Nanobody substitutions against a probable 2-phosphosulfolactate phosphatase

The starting design is a 122-residue nanobody (VHH) that sits against a mostly helical patch of a probable 2-phosphosulfolactate phosphatase from the Patescibacteria group. All structures and changes in binding here are computed, not measured.

Target, possibly one domain of the protein: MKFIITNDQNLKKAQEELVIVIDVLRAFTTACYAMNNNPKDYIVVGDLNLAYKLKDENPDYILIGERKGLKLSGFDYGNSPTEIKDLDFSNKTIIHTTTLGTRGVTNALRHTKEVITGSFVNAKAIINYIKKENPNYVHLFCTSGTSDDNEDLMFAKYIKGYFENKPLDIDIIRKKLAEHESGIRYLVNPRTKYSKNDFFLALTLDKFNFVLKAYPAKDKLIHLKRIDL

Starting nanobody: QVQLQESGGGLVQAGGSLRLSCAASGTGFVIIVTGWYRQAPGKERELVASIHRVGWTSYADSVKGRFTISRDNAKNTVYLQMNSLKPEDTAVYYCAVKAYRLGGPLKLYTYWGQGTQVTVSS

Backbone model:
């Protein structure tokens, strides 16, 4: 089993292979918390105009997301596990749209049907899913890029290290990220509306025992489904 | 811009205790991490203990269980309580901070104190 850390430019190399679309802060952490709250259906949308159109046509759908870190007008909730973790989504359909994460899923599905999301909150479930599927190749798609030790690259290294018998300590990862630009903006940057608690929730290891698999559904939209492990 | 005032060093017998203080002053910064480093003669500088603004602490293996780092937010001061001191703890101890500059890029800048001597006699 070979692990390939990749970005959007190299995604074409993942033809018919497993892709893990990683977005730790915050898209796929948020998706795990939202999915734990029992939605009827979960739609991911890369295009902002399509997200608004779906909300206009379906006012009872719950529109969650962000652009450039900010909740936009007409969104029900921001891209924030803090905002959504205590909500009940029973019988609700979620529309989720973000700058990088949901577009990453859309782009990955152009090359393979085997697409799951990646985050620390379900890391053991992702590991167990990889073991069960036993693929020849696993593409660890860092939506925040691979040029520095950002949160997505740290997650990719955490998964790869597990299978290579070079385990990384989550406490070391937390401390590194708390000094990295991506963590600082949540913890101390007064210029952003980022919740500090979103950082802590995103770095909670192994909270959920499921993976989120992306698929094109009959409505020609991309959905996430929960797979319990 | 960030000014660090270290205090509390000195001479102490083995088994004794000292408390180092690092008082930070200045404007336009948010201190994210404060660390105590030490450098013995002929050795490289090593991290002894650190405390993050959110309360997370870290310790070198050689000092775990003997040293405690703490912060008084009201005084903007970080302490290193050093108990059960050994001759091998003899070094110059440096306070360092990693700080975010208000209004600037999301980067941390490191600022060093001048150091304080700790000497542990046998």
């Amino acid at each position: 089993m070979k692990f390939i850390i990749t970005n959007d430019q190299n995604l074409k190399k993942a033809q018919e292979e497993l892709v893990i679309v990683i977005d730790v802060l915050r898209a796929f952490t948020t998706a795990c918390y939202a999915m734990n709250n029992n939605p009827k259906d979960y739609i991911v949308v890369g295009d902002l105009n399509l997200a608004y159109k779906l909300k206009d046509e379906n006012p009872d759908y719950i529109l969650i997301g962000e652009r450039k870190g900010l909740k936009l007008s007409g969104f029900d909730y921001g891209n924030s596990p803090t905002e959504i973790k205590d909500l009940d989504f029973s019988n609700k359909t979620i529309i989720h749209t973000t700058t990088l994460g949901t577009r990453g899923v859309t782009n990955a599905l152009r090359h393979t049907k085997e697409v799951i999301t990646g985050s620390f909150v379900n890391a053991k479930a992702i590991i167990n899913y990889i073991k069960k599927e036993n693929p020849n190749y696993v593409h660890l798609f860092c939506t925040s890029g691979t040029s520095d030790d950002n949160e997505d690259l740290m997650f990719a290294k955490y998964i790869k290290g597990y299978f290579e018998n070079k385990p990384l300590d989550i406490d070391i990862i937390r401390k590194k990220l708390a000094e990295h630009e991506s963590g600082i903006r949540y913890l101390v940057n007064p210029r952003t509306k980022y919740s500090k608690n979103d950082f802590f929730l995103a770095l909670t290891l192994d909270k959920f025992n499921f993976v989120l698999k992306a698929y094109p559904a009959k409505d020609k939209l991309i959905h996430l489904k929960r797979i319990d492990l | 811009q960030v000014q660090l005032q270290e205090s509390g060093g000195g001479l102490v017998q083995a088994g004794g205790s000292l408390r180092l203080s690092c008082a930070a002053s200045g404007t336009g910064f948010v201190i994210i991490v404060t660390g105590w480093y030490r450098q013995a003669p002929g050795k490289e500088r090593e991290l002894v203990a650190s405390i993050h603004r959110v309360g997370w602490t870290s310790y070198a293996d050689s000092v775990k269980g003997r040293f405690t780092i703490s912060r008084d937010n009201a005084k903007n001061t970080v302490y290193l309580q050093m108990n059960s001191l050994k001759p091998e703890d003899t070094a110059v101890y440096y306070c360092a901070v990693k700080a975010y500059r208000l209004g600037g890029p999301l980067k941390l800048y490191t600022y060093w104190g001048q150091g304080t001597q700790v000497t542990v006699s046998s």

Numbering is sequential along each chain, not an antibody scheme. In the binder's CDR2, Trp56 lies against target Arg174, Lys175, Ala178, Phe199 and Phe200, and Val54 touches target Leu187 and Phe200. Binder His52 hydrogen-bonds to the backbone of target Ala178, and the backbone of binder Thr57 to target Lys175. From CDR1, Ile32 meets target Val188 and Val33 meets target Glu179.

In CDR3, Lys98 forms a salt bridge with target Glu179, and the Gly104 backbone hydrogen-bonds to target Arg191. Binder Leu106 rests on target Glu181 and Arg185, and binder Leu108 on target Glu179 and Ile184. Every substitution below is in the binder and is made on the best design so far.

1. Arg53→Gln in CDR2 leaves predicted affinity about the same. The arginine has no consistent partner, while glutamine hydrogen-bonds to the backbone of target Leu187. Neighbouring residues gain some packing, but binder His52 loses its hydrogen bond, Val33 leaves target Glu179 and Val54 leaves target Leu187. The gains and losses may simply cancel, and the starting design stays.

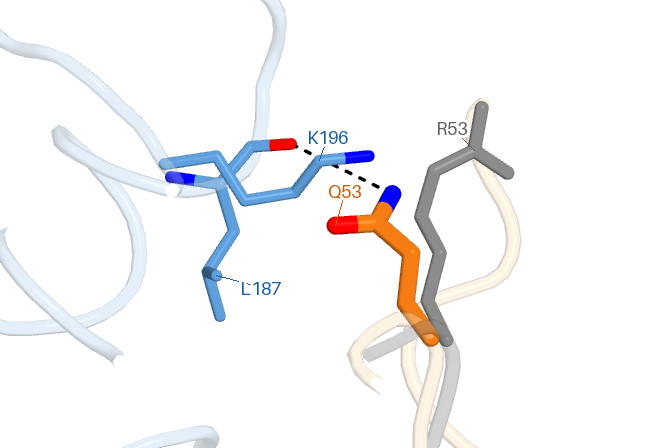
Arg53→Gln near target Leu187 and Lys196, with the old binder laid onto the new pose, the old side chain gray, the new one orange and target residues blue. Here and below, any dashes link polar atoms that lie close in one sampled model; a bond that most other predictions lack is treated as absent in the text.

2. Trp56→Phe in CDR2 is predicted to improve binding. The smaller ring still reaches target Arg174, Lys175, Ala178 and Phe199, though not Phe200 in this model. No new contact explains the gain, but a single ring may fit more comfortably between the target's aromatics and the aliphatic stems of its basic residues. Phe56 is carried forward.

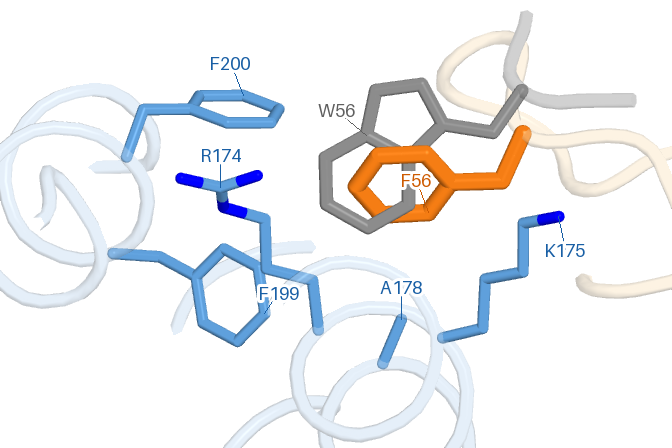
Trp56→Phe with target Arg174, Lys175, Ala178, Phe199 and Phe200.

3. With Ile32→Val in CDR1, computed binding goes up. Valine keeps the contact with target Val188 using one carbon fewer. Over in CDR3, Tyr100 now touches target Ile184 and Leu102 reaches target Pro190, so trimming this side chain may let the neighbouring loop settle closer. Val32 joins Phe56 in the best design so far.

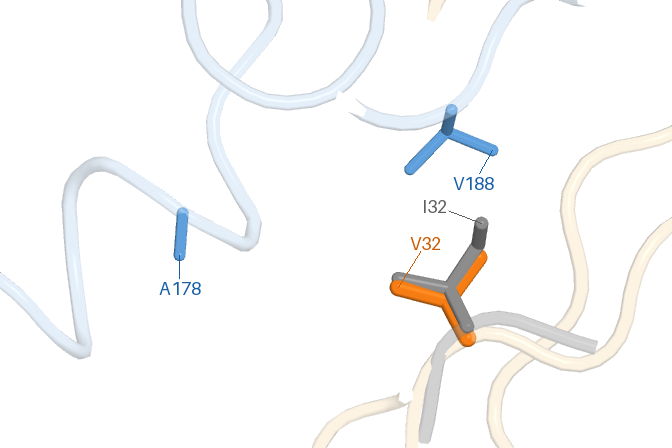
Ile32→Val with target Ala178 and Val188.

4. His52→Tyr in CDR2 underperforms in silico. Tyrosine still touches target Ala178 and adds Lys175, but it trades the hydrogen bond to the Ala178 backbone for one to target Glu179. Binder Phe56 loses target Ala178 while picking up Phe199, a contact that comes and goes between models, and binder Leu102 leaves target Pro190. The longer ring probably crowds its neighbours, and His52 is retained.

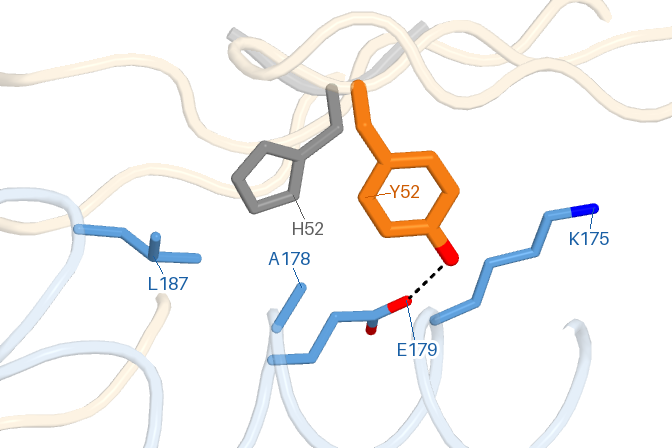
His52→Tyr with target Lys175, Ala178, Glu179 and Leu187.

5. Phe56→Trp, which restores the original residue alongside Val32, is computed to be unfavorable. Here phenylalanine touches target Lys175, Ala178 and Phe200, and tryptophan adds Arg174 and Phe199, while binder Leu102 loses target Pro190. This agrees with variant 2 and shows that touching more residues need not mean fitting better. Phe56 stays.

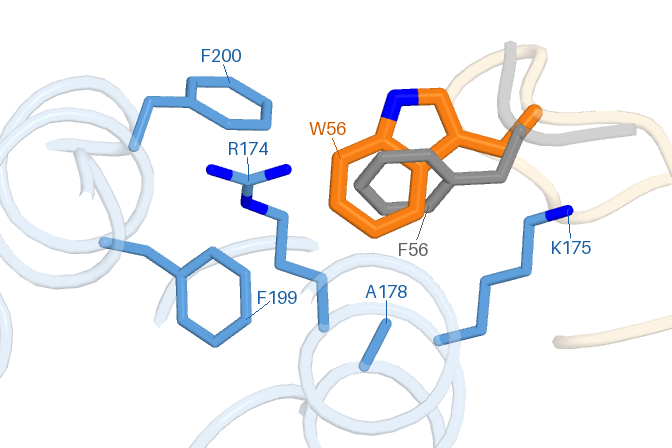
Phe56→Trp with target Arg174, Lys175, Ala178, Phe199 and Phe200.

6. For Val32→Thr, predicted affinity is higher. Both side chains sit against target Val188, so the contacts do not explain the difference. Threonine has nearly the shape of valine with a hydroxyl in place of one methyl, which could suit a partly solvent-exposed position. The best design so far now carries Thr32 and Phe56.

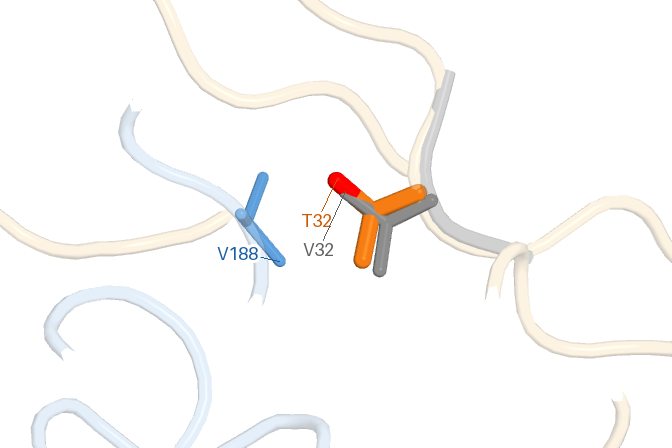
Val32→Thr with target Val188.

7. Arg53→Tyr is predicted to impair binding. In the current design the arginine leans on target Val188. Tyrosine keeps that contact and hydrogen-bonds to the backbone of target Leu187, and binder Tyr100 gains target Pro190. As with glutamine, however, binder Val54 comes off Leu187. The new bond seems to cost hydrophobic packing, perhaps more so with a rigid ring, and Arg53 remains.

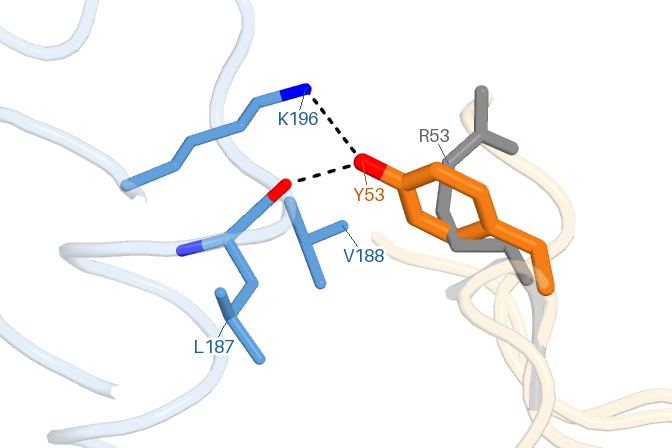
Arg53→Tyr with target Leu187, Val188 and Lys196.

8. With Val30→Phe in CDR1, computed binding goes down. Valine touches both target Val188 and Pro190, where the helix gives way to a loop, whereas phenylalanine touches only Val188. Binder Tyr100 picks up Pro190, but binder Arg53 loses Val188. The ring is probably too bulky to nestle against both target residues, and it is not kept.

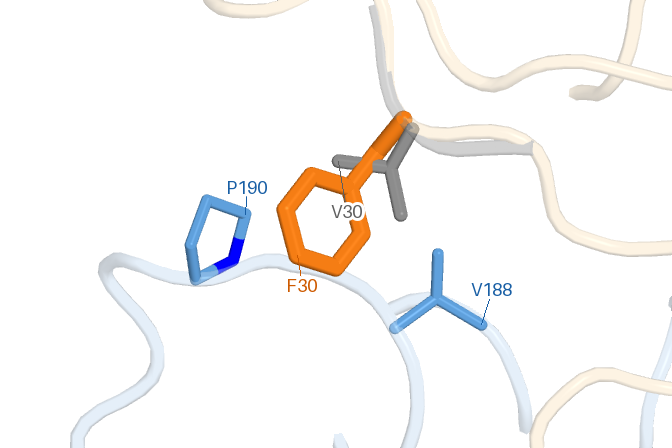
Val30→Phe with target Val188 and Pro190.

9. Leu108→Pro in CDR3 gives far lower predicted affinity. Leucine lies across target Glu179 and Ile184, while proline makes no lasting contact. CDR1 suffers too, as Val30, Thr32 and Val33 lose target Pro190, Val188 and Glu179 respectively. Binder Arg53 also ends up near target Lys196, another positive charge. Shorter reach and a constrained backbone could both contribute, and Leu108 stays.

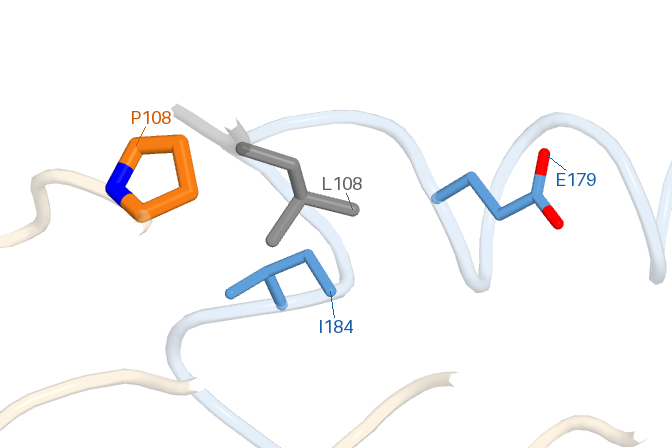
Leu108→Pro with target Glu179 and Ile184.

10. Leu108→Ile is computed to be strongly unfavorable. The variant cannot be placed reliably on the target, so there are no new contacts to interpret. Isoleucine is as large and hydrophobic as leucine but branches closer to the backbone, which suggests that covering target Glu179 and Ile184 depends on shape. The substitution is dropped.

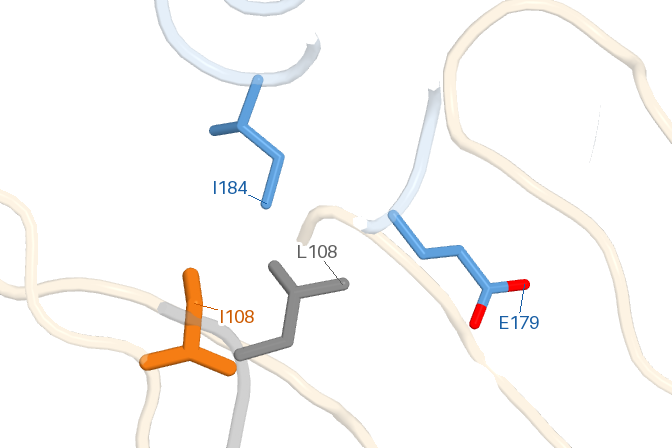
Leu108→Ile with target Glu179 and Ile184.

11. Val30→Ser underperforms in silico by a wide margin. Again no trustworthy bound arrangement emerges, so the explanation is tentative. A small polar serine offers little of the nonpolar surface that valine presents to target Val188 and Pro190. Together with variant 8, this points to a compact hydrophobe, and Val30 is retained.

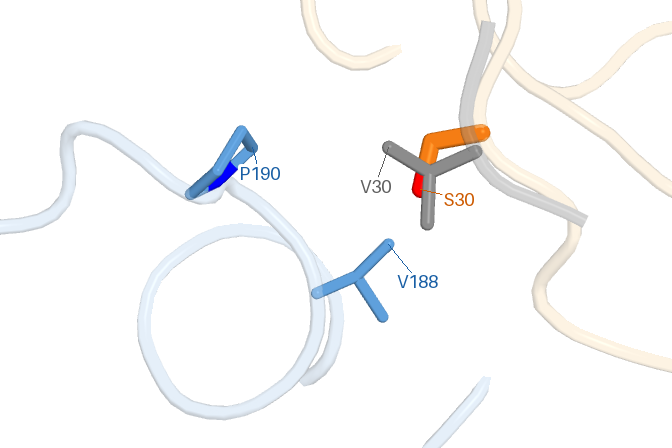
Val30→Ser with target Val188 and Pro190, the variant laid onto the earlier design's pose.

12. Leu106→Phe in CDR3 is predicted to impair binding severely. Both residues contact target Glu181, Ile184 and Arg185, so the visible differences lie elsewhere. Binder His52 gains target Leu187, but binder Val30, Arg53 and Tyr100 lose target Pro190, Val188 and Ile184 respectively. The larger ring may hold its place on the helix by pushing other parts of the binder away. Leu106 remains.

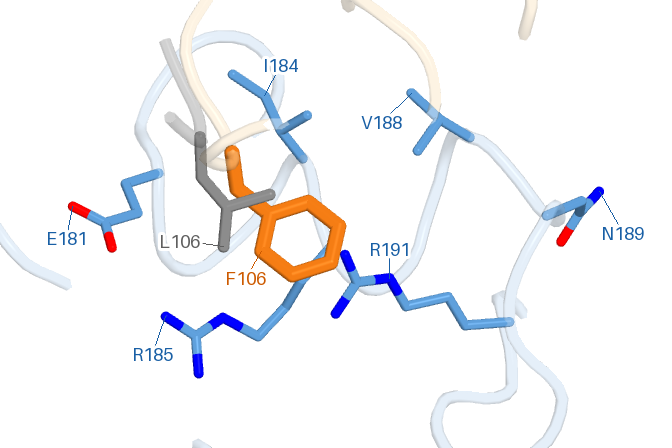
Leu106→Phe with target Glu181, Ile184, Arg185, Val188, Asn189 and Arg191.

13. After Tyr100→Pro in CDR3, computed binding goes down sharply. Tyrosine spreads over target Ile184, Val188 and Asn189, and proline holds none of them. Binder Val30 and Leu102 also leave target Pro190, and binder Arg53 leaves target Val188. This variant cannot separate the loss of the ring from a possible distortion of the loop. Tyr100 is kept.

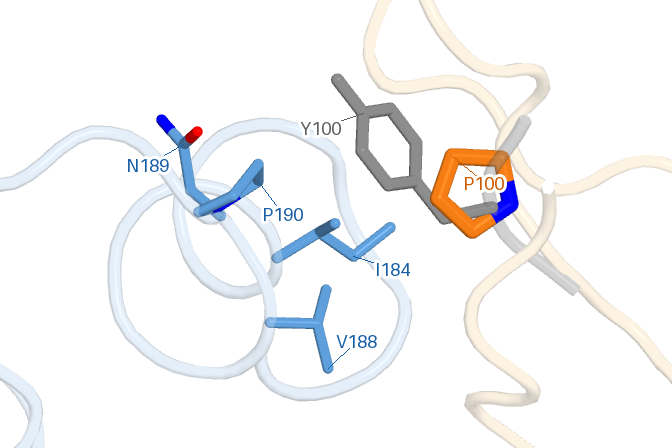
Tyr100→Pro with target Ile184, Val188, Asn189 and Pro190.

14. With Leu108→Gly, predicted affinity is much lower. Glycine has no side chain to cover target Glu179 and Ile184, and the nanobody shifts on the target. Binder Val30 loses target Pro190, binder Thr32 and Arg53 lose target Val188, and Arg53 again approaches the like charge of target Lys196. Taken with proline and isoleucine, this suggests that leucine's particular fit helps seat the whole binder. Glycine is not carried forward.

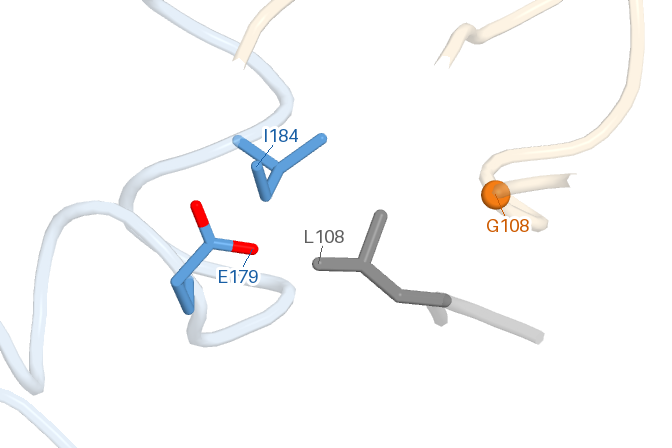
Leu108→Gly with target Glu179 and Ile184.

The best design overall is variant 6, which differs from the start by Ile32→Thr + Trp56→Phe. Its predicted affinity is far higher than that of the starting design, and its interface is modelled with confidence.

Final nanobody: QVQLQESGGGLVQAGGSLRLSCAASGTGFVITVTGWYRQAPGKERELVASIHRVGFTSYADSVKGRFTISRDNAKNTVYLQMNSLKPEDTAVYYCAVKAYRLGGPLKLYTYWGQGTQVTVSS

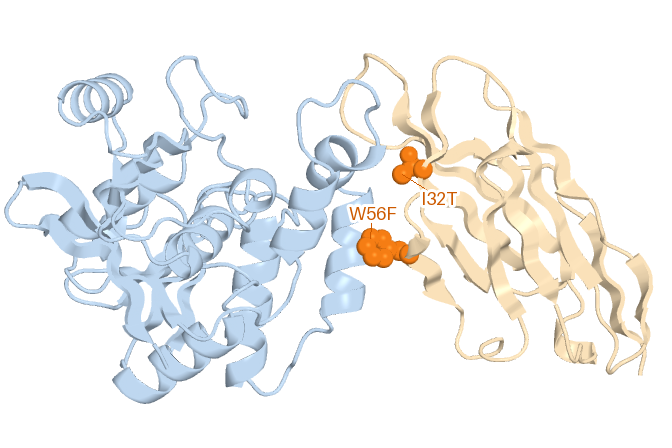
The whole final complex, with the target pale blue, the binder pale orange and the changed side chains, Thr32 and Phe56, as orange spheres.

For this target, the predictions favor closely fitted, mostly nonpolar side chains along the helix bearing Ile184 and Val188 and the loop after it. On the binder, that means leucine at 108 over target Glu179 and Ile184, leucine at 106 against target Glu181, Ile184 and Arg185, tyrosine at 100 across target Ile184, Val188 and Asn189, and valine at 30 against target Val188 and Pro190.

They also favor modest size nearby: threonine over valine or isoleucine at binder position 32, phenylalanine over tryptophan at 56, and histidine over tyrosine at 52. The salt bridge from binder Lys98 to target Glu179 persists, although no variant tests it. The things to avoid, by these predictions, are larger rings at 52 and 56, phenylalanine at 30 or 106, serine at 30, proline at 100, reshaping Leu108, and new hydrogen bonds that come at the expense of existing packing.